Engineer: The target is riboflavin kinase from Lachnospiraceae: MQNSEKKHPLYTLSGRIVHGRGIGKKAGMPTANLEITKDMVIPKLGVYASEVKLGGSKYTGVTNVGLRPTVDSDKDITIETYILNFDGDIYEETIELELFVLLRRQQKFEDMTMLLEQLRKDCDKAKKYFGV

The starting minibinder is: EEEEEEENEDELLEFFFGESGDKEFFKFLLKLLEEFFAELKENGDDDEKIEEVAAKIMEKAKKAGASKKQLKDLKSLLFLLMNFYDPGDFEEDQ

The two are predicted to dock like this:
């Protein structure tokens, strides 16, 4: 390959990493829930190949932009990123999250193994997309 | 086709746990994850219940002799399932 063409994200988001669910509060996690703000441009729902920029470092991720039911039957947007090859706690860190490619729309999984296999495929596609 | 599924399962275990070890013990860990997934399907909007089940699963794995690394990987997988499980939001009419 002679050179790498510079890729352009579909969405660029930034914000603080928060707990999307209470149980992630005390653990170092490879996933990261981005705080949603009123002025944020909301990405189309789906699973994306993504990059996480934190402290001058850049990591490949797989990001799920989804909905979570709330009280009163409203739905909140969630933006959760599984960061590849990362072993750390980024709770309350501020990151820049770039979504580059929509890998797929949400899929309903009745079988956990099928969900995990799809997630493995998503990760492989993200790695291939970024050349890592 | 049965052999293909078993090879695919082996690839999943290596990808997410990052080690090749006792295959029967990995199957045990997968059963724990399936228990958690079933709870997500039934009570996924009940954070307190999900946290309780996750804690019980971690205790079961520890009592069964899971290593520190296996426990860390298991915890990460529980959170991955919780955050990437999507029941098809367009199909849940609110």
């Amino acid at each position: 390959m002679q050179n790498s063409e510079k890729k352009h994200p579909l969405y660029t988001l930034s914000g603080r990493i928060v707990h999307g669910r209470g149980i992630g509060k005390k653990a170092g996690m490879p996933t990261a829930n981005l705080e949603i703000t009123k002025d944020m441009v909301i990405p189309k729902l789906g699973v994306y190949a993504s990059e996480v920029k934190l402290g001058g470092s850049k990591y490949t991720g797989v990001t799920n932009v989804g909905l979570r039911p709330t009280v009163d039957s409203d739905k909140d947007i969630t933006i959760e990123t599984y960061i590849l090859n990362f072993d750390g706690d980024i709770y309350e860190e501020t990151i820049e999250l770039e979504l580059f490619v929509l890998l797929r729309r949400q899929q309903k999984f009745e079988d956990m193994t099928m969900l995990l296999e799809q997630l493995r495929k998503d990760c492989d596609k993200a790695k291939k997309y970024f050349g890592v | 086709e049965e052999e293909e599924e078993e090879e695919n399962e082996d690839e999943l275990l290596e990808f997410f746990f990052g080690e090749s070890g006792d295959k029967e013990f990995f199957k045990f860990l997968l059963k724990l994850l399936e228990e958690f997934f079933a709870e997500l399907k039934e009570n996924g909007d009940d954070d307190e219940k999900i946290e309780e089940v996750a804690a019980k699963i971690m205790e079961k794995a520890k009592k069964a002799g899971a290593s520190k690394k296996q426990l860390k990987d298991l915890k990460s997988l529980l959170f991955l399932l919780m955050n990437f499980y999507d029941p098809g939001d367009f199909e849940e009419d609110q």

Analyst: Every structure and outcome here comes from computation, with nothing measured in an assay.

Engineer: The first design mutates the binder with F to A at position 15, I to V at 50 and F to Y at 90. How should it rank against the start?

Analyst: About level in predicted binding, so the start stays. A15 still reaches target R120 but loses C123, V50 leaves target I23, and Y90 only grazes the target. These small losses seem tolerated.

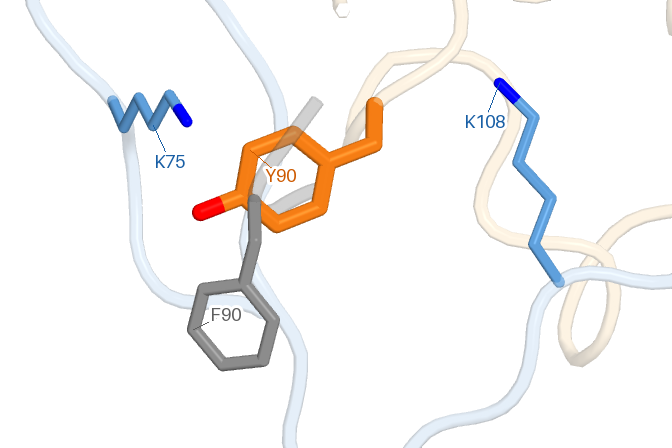
F to Y at position 90 near target K75 and K108, with the old binder laid onto the new pose, old side chain gray, new orange and target residues blue. In every panel, a dashed line is a polar contact in that particular model; the text follows the consensus of the predictions, so the two can differ.

Engineer: True or false: D to L at position 47, S to L at 76 and G to L at 88 strengthen binding.

Analyst: True, predicted binding improves, making this the best design so far, and all three carry forward. The pose shifts. L47 gives up salt bridges to target R21 and R68 but still rests against R21. L76 adds target Y82 to its P30 contact, and L88 meets target L67, P69 and K75, where glycine had no steady partner. Burying more nonpolar surface probably helps, though no single leucine can take the credit.

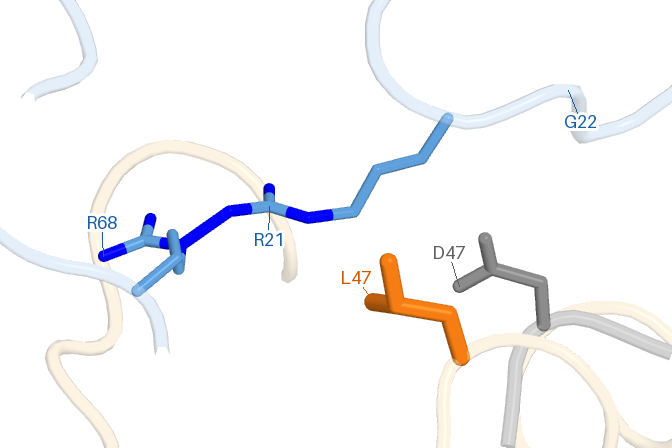
D to L at position 47, with target R21, G22 and R68.

Engineer: Would F to S at position 15, M to A at 82 and F to T at 90 hurt?

Analyst: Yes, they're predicted to hurt. The larger side chains lay against target R120 and C123, I23, and Q106, respectively, and their replacements hardly reach the target. Alanine was tolerated at 15, so lost bulk there is unlikely to be the whole explanation.

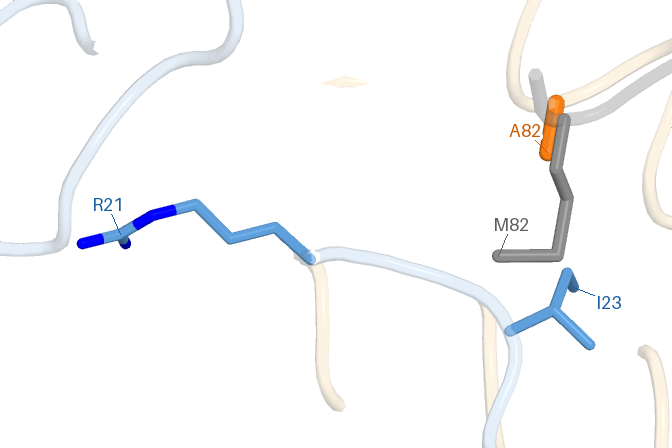
M to A at position 82, with target R21 and I23.

Engineer: What's the verdict on E to K at position 34, K to Q at 75 and P to F at 87?

Analyst: Indifferent: no real predicted change, so none is kept. Binder positions 34 and 75 still touch target M112 and M29, suggesting their charges matter little. F87 loses the proline's contact with target R68 at no evident cost.

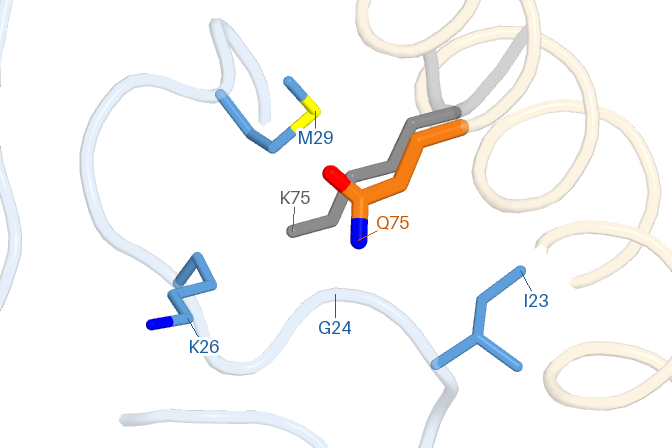
K to Q at position 75, with target I23, G24, K26 and M29.

Engineer: Where do L to F at position 12, L to A at 88 and D to S at 93 rank?

Analyst: Below the best design so far in predicted binding. F12 adds target E117 to T113 and L116, but A88 trades the leucine's hold on target L67, P69 and K75 for a backbone hydrogen bond to K108. Position 93 stays clear. The pose shifts and binder F15 and F16 lose contacts, so the damage may be distributed.

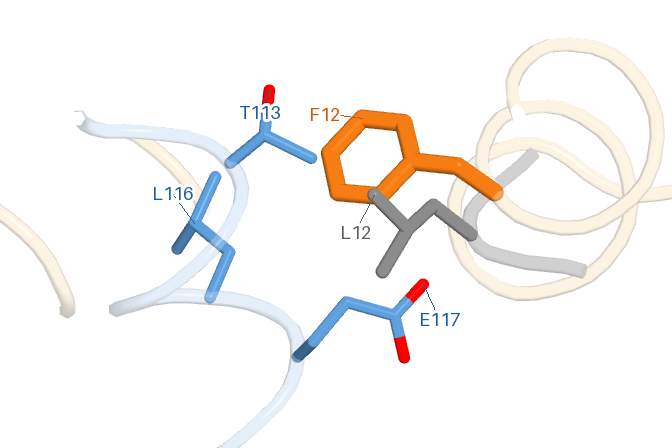
L to F at position 12, with target T113, L116 and E117.

Engineer: True or false: M to Y at position 82, N to M at 83 and D to L at 93 strengthen binding.

Analyst: False; predicted binding is essentially unchanged, and they are dropped. The new tyrosine retains contact with target I23 and R68. M83 gains target T81 but loses a backbone hydrogen bond to R68, perhaps an even trade. L93 finds no steady partner.

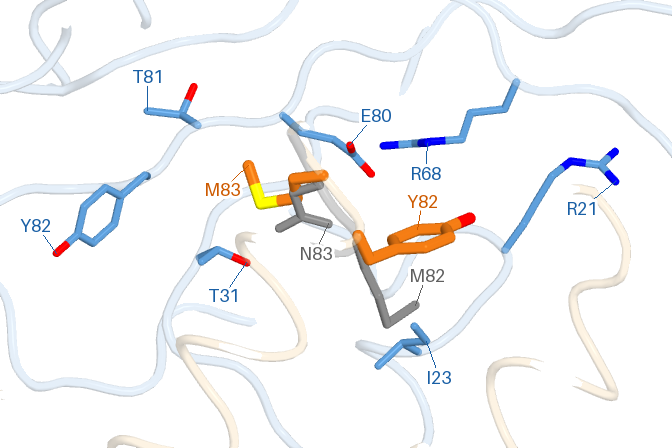
N to M at position 83 and M to Y at 82, with target I23, R68, E80 and T81.

Engineer: Would E to D at position 11, F to L at 37 and L to A at 76 hurt?

Analyst: Yes, they're predicted to hurt badly. The shorter D11 loses a salt bridge to target R120. F37 covered target F109 through M112, whereas leucine reaches only D111 and M112. A76 keeps target P30 but loses Y82. Thinning three separate patches probably adds up.

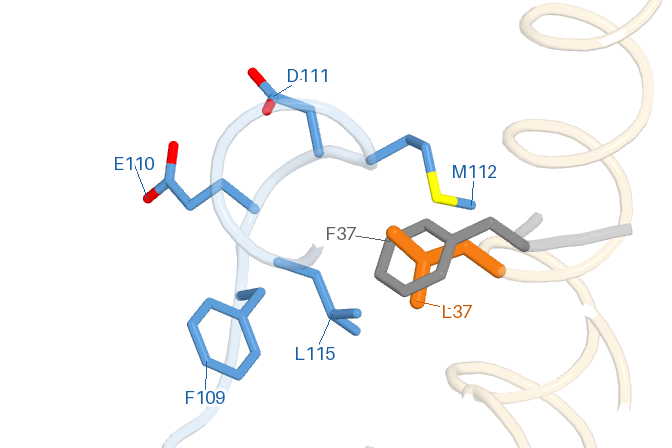
F to L at position 37, with target F109, E110, D111 and M112.

Engineer: What's the verdict on L to Q at position 33, L to F at 88 and F to M at 90?

Analyst: Unfavorable: weaker predicted binding. Q33 puts a polar amide against the greasy target M112. F88 keeps only target P69, while M90 moves from target Q106 to L67. Leucine's shape may suit position 88 better than a flat ring does.

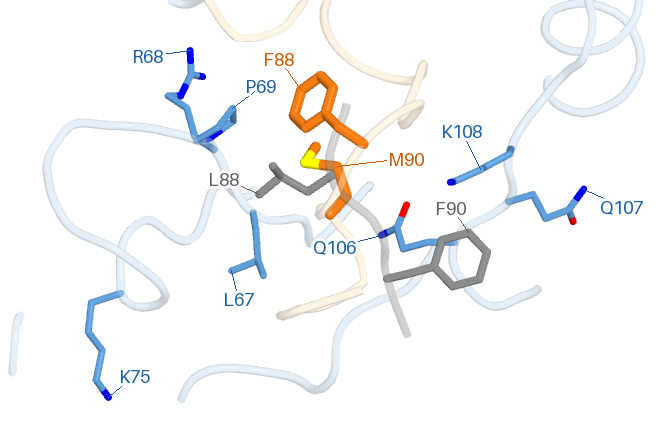
L to F at position 88 and F to M at 90, with target L67, P69, K75 and Q106.

Engineer: How should L to R at position 33, F to D at 36 and L to Q at 81 rank?

Analyst: Far below the best design so far, by prediction. L81 nestled among target M112, L115 and L116, and glutamine keeps only M112, which R33 also touches. Polar groups probably suit this hydrophobic patch poorly. Position 36 has no steady target contact either way, though aspartate could destabilize the binder's helix.

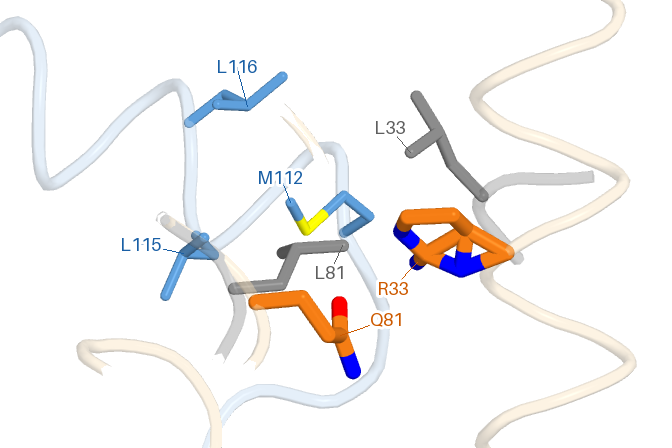
L to Q at position 81 and L to R at 33, with target M112, L115 and L116.

Engineer: True or false: L to Y at position 33, E to P at 51 and D to Q at 93 strengthen binding.

Analyst: False; predicted binding gets much weaker. The mutated residues' contacts don't explain it: Y33 stays on target M112, position 51 only skims target G22, and 93 remains free. Proline lacks the backbone hydrogen a helix needs and may distort this one, which would fit binder L47 losing target R21.

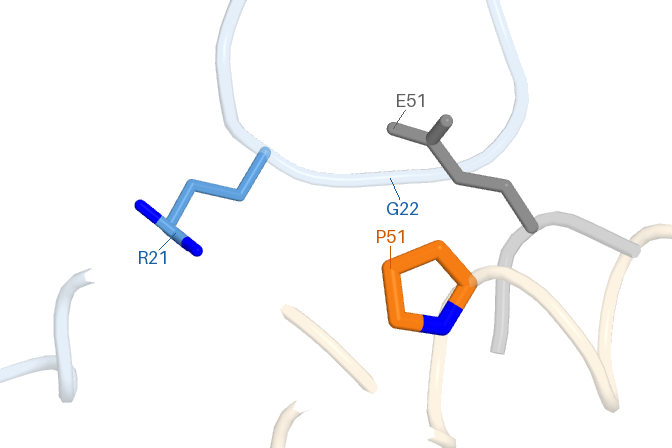
E to P at position 51, with target R21 and G22.

Engineer: Would K to V at position 75, L to F at 77 and E to Q at 92 hurt?

Analyst: Yes, they're predicted to hurt. Binder V75 adds target A27 to M29, F77 settles against target L116, and Q92 brushes target R105. These gains don't explain the decline, and they show that more contact need not mean a better design.

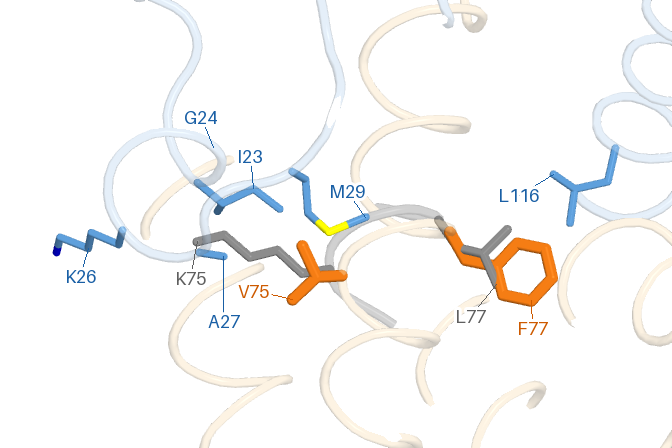
K to V at position 75 and L to F at 77, with target A27, M29 and L116.

Engineer: What's the verdict on F to I at position 37, D to E at 86 and F to L at 90?

Analyst: Unfavorable: weaker predicted binding. I37 keeps only M112 of the target stretch that the ring covered. E86 trades a salt bridge with target R68 and contact with Q106 for K108, and L90 leaves Q106 too. As with leucine earlier, an aliphatic side chain at 37 seems to cover too little.

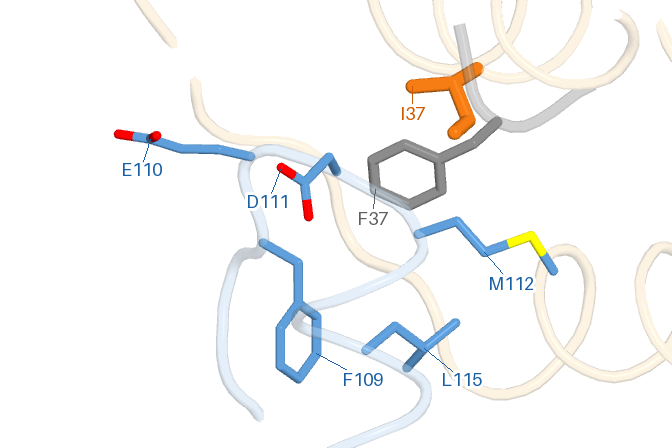
F to I at position 37, with target F109, E110, D111 and M112.

Engineer: Where do F to Y at position 37, N to M at 83 and D to N at 86 rank?

Analyst: Above the reference in predicted binding, so all three join the best design so far. Y37 keeps a ring against target D111 and M112, reaches L115 and hydrogen-bonds to the F109 backbone. M83 spreads over target T31, E80, T81 and Y82. N86 gives up the salt bridge to target R68 and moves to Q107. The methionine appeared earlier in a neutral design, so tyrosine's hydroxyl is a plausible contributor, but it isn't isolated.

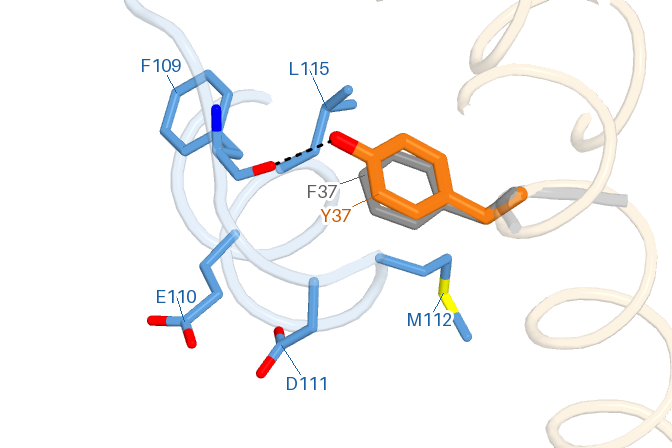
F to Y at position 37, with target F109, D111, M112 and L115.

Engineer: True or false: F to Y at position 15, L to S at 33 and E to V at 39 strengthen binding.

Analyst: False; predicted binding is essentially unchanged, so none is adopted. Y15 adds hydrogen bonds to target D124 and K127, S33 still touches target M112, and V39 stays clear. Either gains and losses cancel, or position 33 can accept a small polar residue.

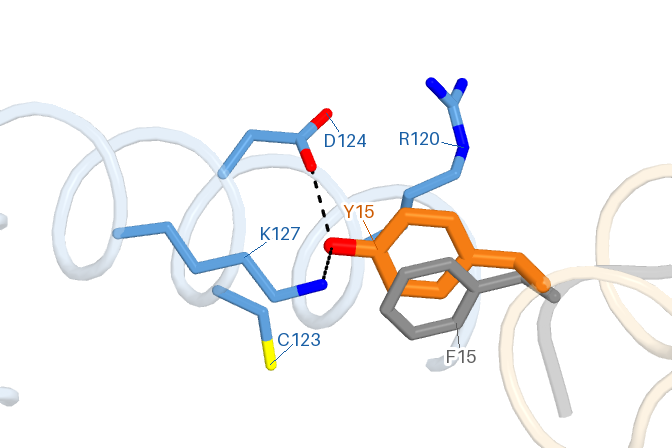
F to Y at position 15, with target R120, C123, D124 and K127.

Engineer: Would Y to R at position 37, M to L at 82 and N to D at 86 hurt?

Analyst: Yes, they're predicted to hurt badly. R37 keeps only target M112, losing the F109 hydrogen bond, and binder K41 loses its bond to the target E110 backbone. L82 gains contact with target I23, while D86 leaves target Q107. A flexible, charged arginine probably cannot replace the ring.

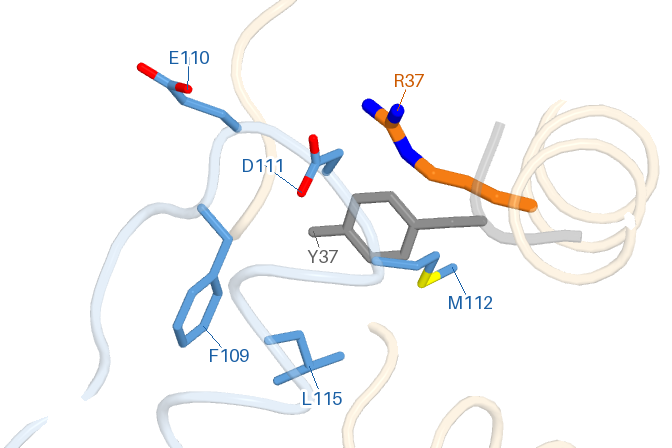
Y to R at position 37, with target F109, E110, M112 and L115.

Engineer: What's the verdict on Y to R at position 37, M to F at 83 and L to Q at 88?

Analyst: Unfavorable: much weaker predicted binding. R37 again holds only target M112. The rigid F83 keeps just target E80 and loses the backbone hydrogen bond to N64, while Q88 slips off target L67. Two large drops sharing arginine cast suspicion on it, though the other mutations also shed contacts.

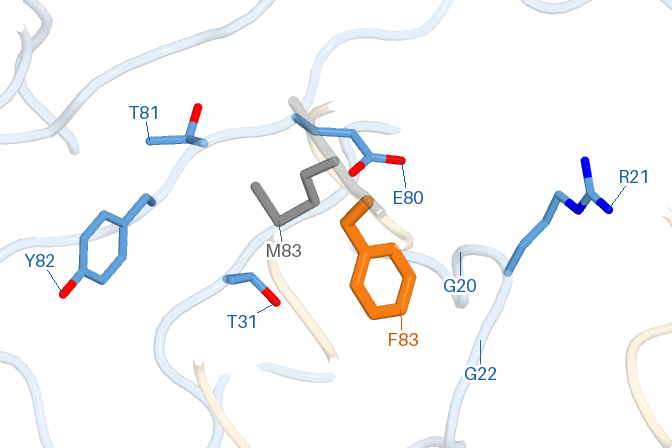
M to F at position 83, with target T31, E80, T81 and Y82.

Engineer: How should L to I at position 33, E to D at 51 and F to Y at 90 rank?

Analyst: Below the best design so far in predicted binding. I33 stays on target M112, D51 moves from target G22 to I23, and Y90 from target Q106 to L67. Binder L78 loses target I23, but these modest rearrangements give no clear cause.

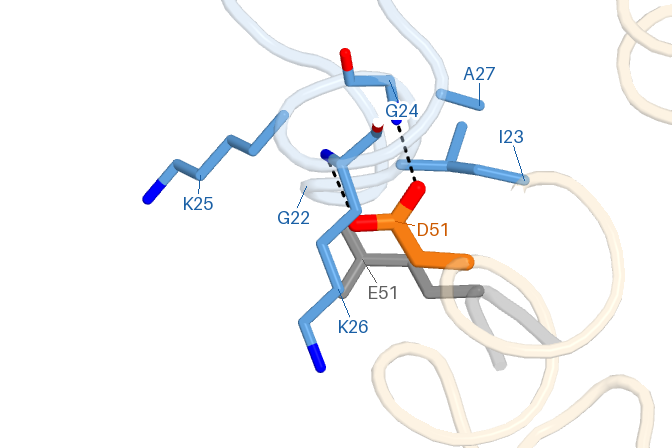
E to D at position 51, with target G22 and I23.

Engineer: True or false: F to Y at position 15, L to D at 47 and F to T at 79 strengthen binding.

Analyst: False; predicted binding is essentially unchanged, and they aren't kept. Y15 hydrogen-bonds to target D124 and D47 restores the salt bridge to target R21, while T79 keeps target M29 but loses I23 and G24. The polar gains may offset the lost ring, and leucine at 47 looks dispensable.

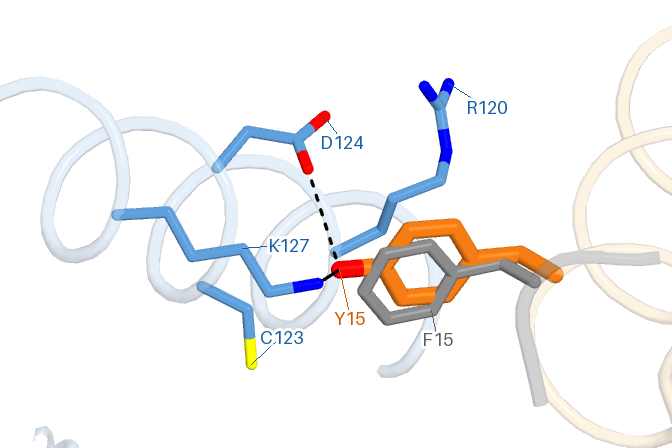
F to Y at position 15, with target R120, C123 and D124.

Engineer: Would L to N at position 47, F to V at 79 and F to L at 84 hurt?

Analyst: Yes, they're predicted to hurt. N47 hardly reaches target R21, and V79 moves from target I23, G24 and M29 to P30 and T31. L84 gains target L115 but no longer reaches V47 and V62, so it may underfill that hydrophobic site.

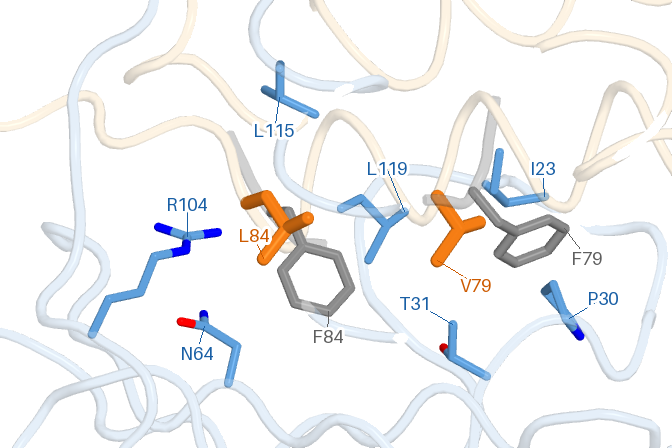
F to L at position 84 and F to V at 79, with target I23, P30, T31, N64, L115 and L119.

Engineer: Which design is best overall?

Analyst: The one combining L47, L76 and L88 with Y37, M83 and N86. It ranks far above the start in predicted binding, with a confidently modelled interface: EEEEEEENEDELLEFFFGESGDKEFFKFLLKLLEEFYAELKENGDDLEKIEEVAAKIMEKAKKAGASKKQLKDLKLLLFLLMMFYNPLDFEEDQ

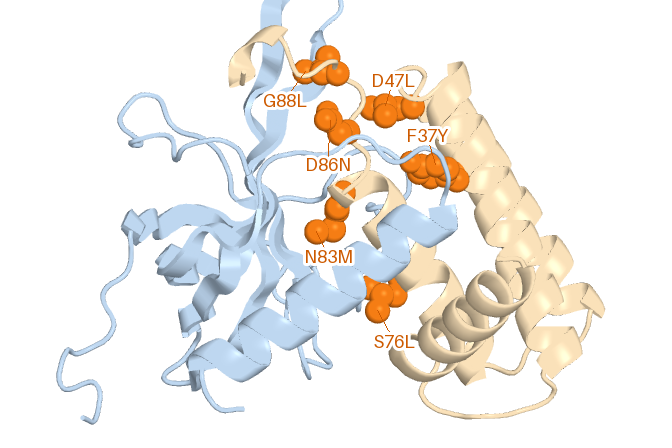
The final complex, target pale blue and binder pale orange, with side chains that differ from the start as orange spheres.

Engineer: What does this target want from a binder?

Analyst: The predictions favor a broad hydrophobic interface, though mutations always came in groups, so each preference is an inference. Binder L12, F16, L80 and L81 cover the target helix carrying M112, L115, L116 and L119, and F84 reaches target V47 and V62. Position 37 favors an aromatic ring, especially a tyrosine that bonds to the target F109 backbone. Leucine suits 76, against target P30 and Y82, and 88, against target L67 and P69. A flexible methionine fits 83, beside target E80 and T81. Positions 15, 34 and 47 look more forgiving, and extra hydrogen bonds at 15 bring no clear gain.

The predictions argue against aliphatic or charged residues at 37, a polar residue at 81, shrinking 76 or 84, replacing leucine at 88, and proline in the helix at 51.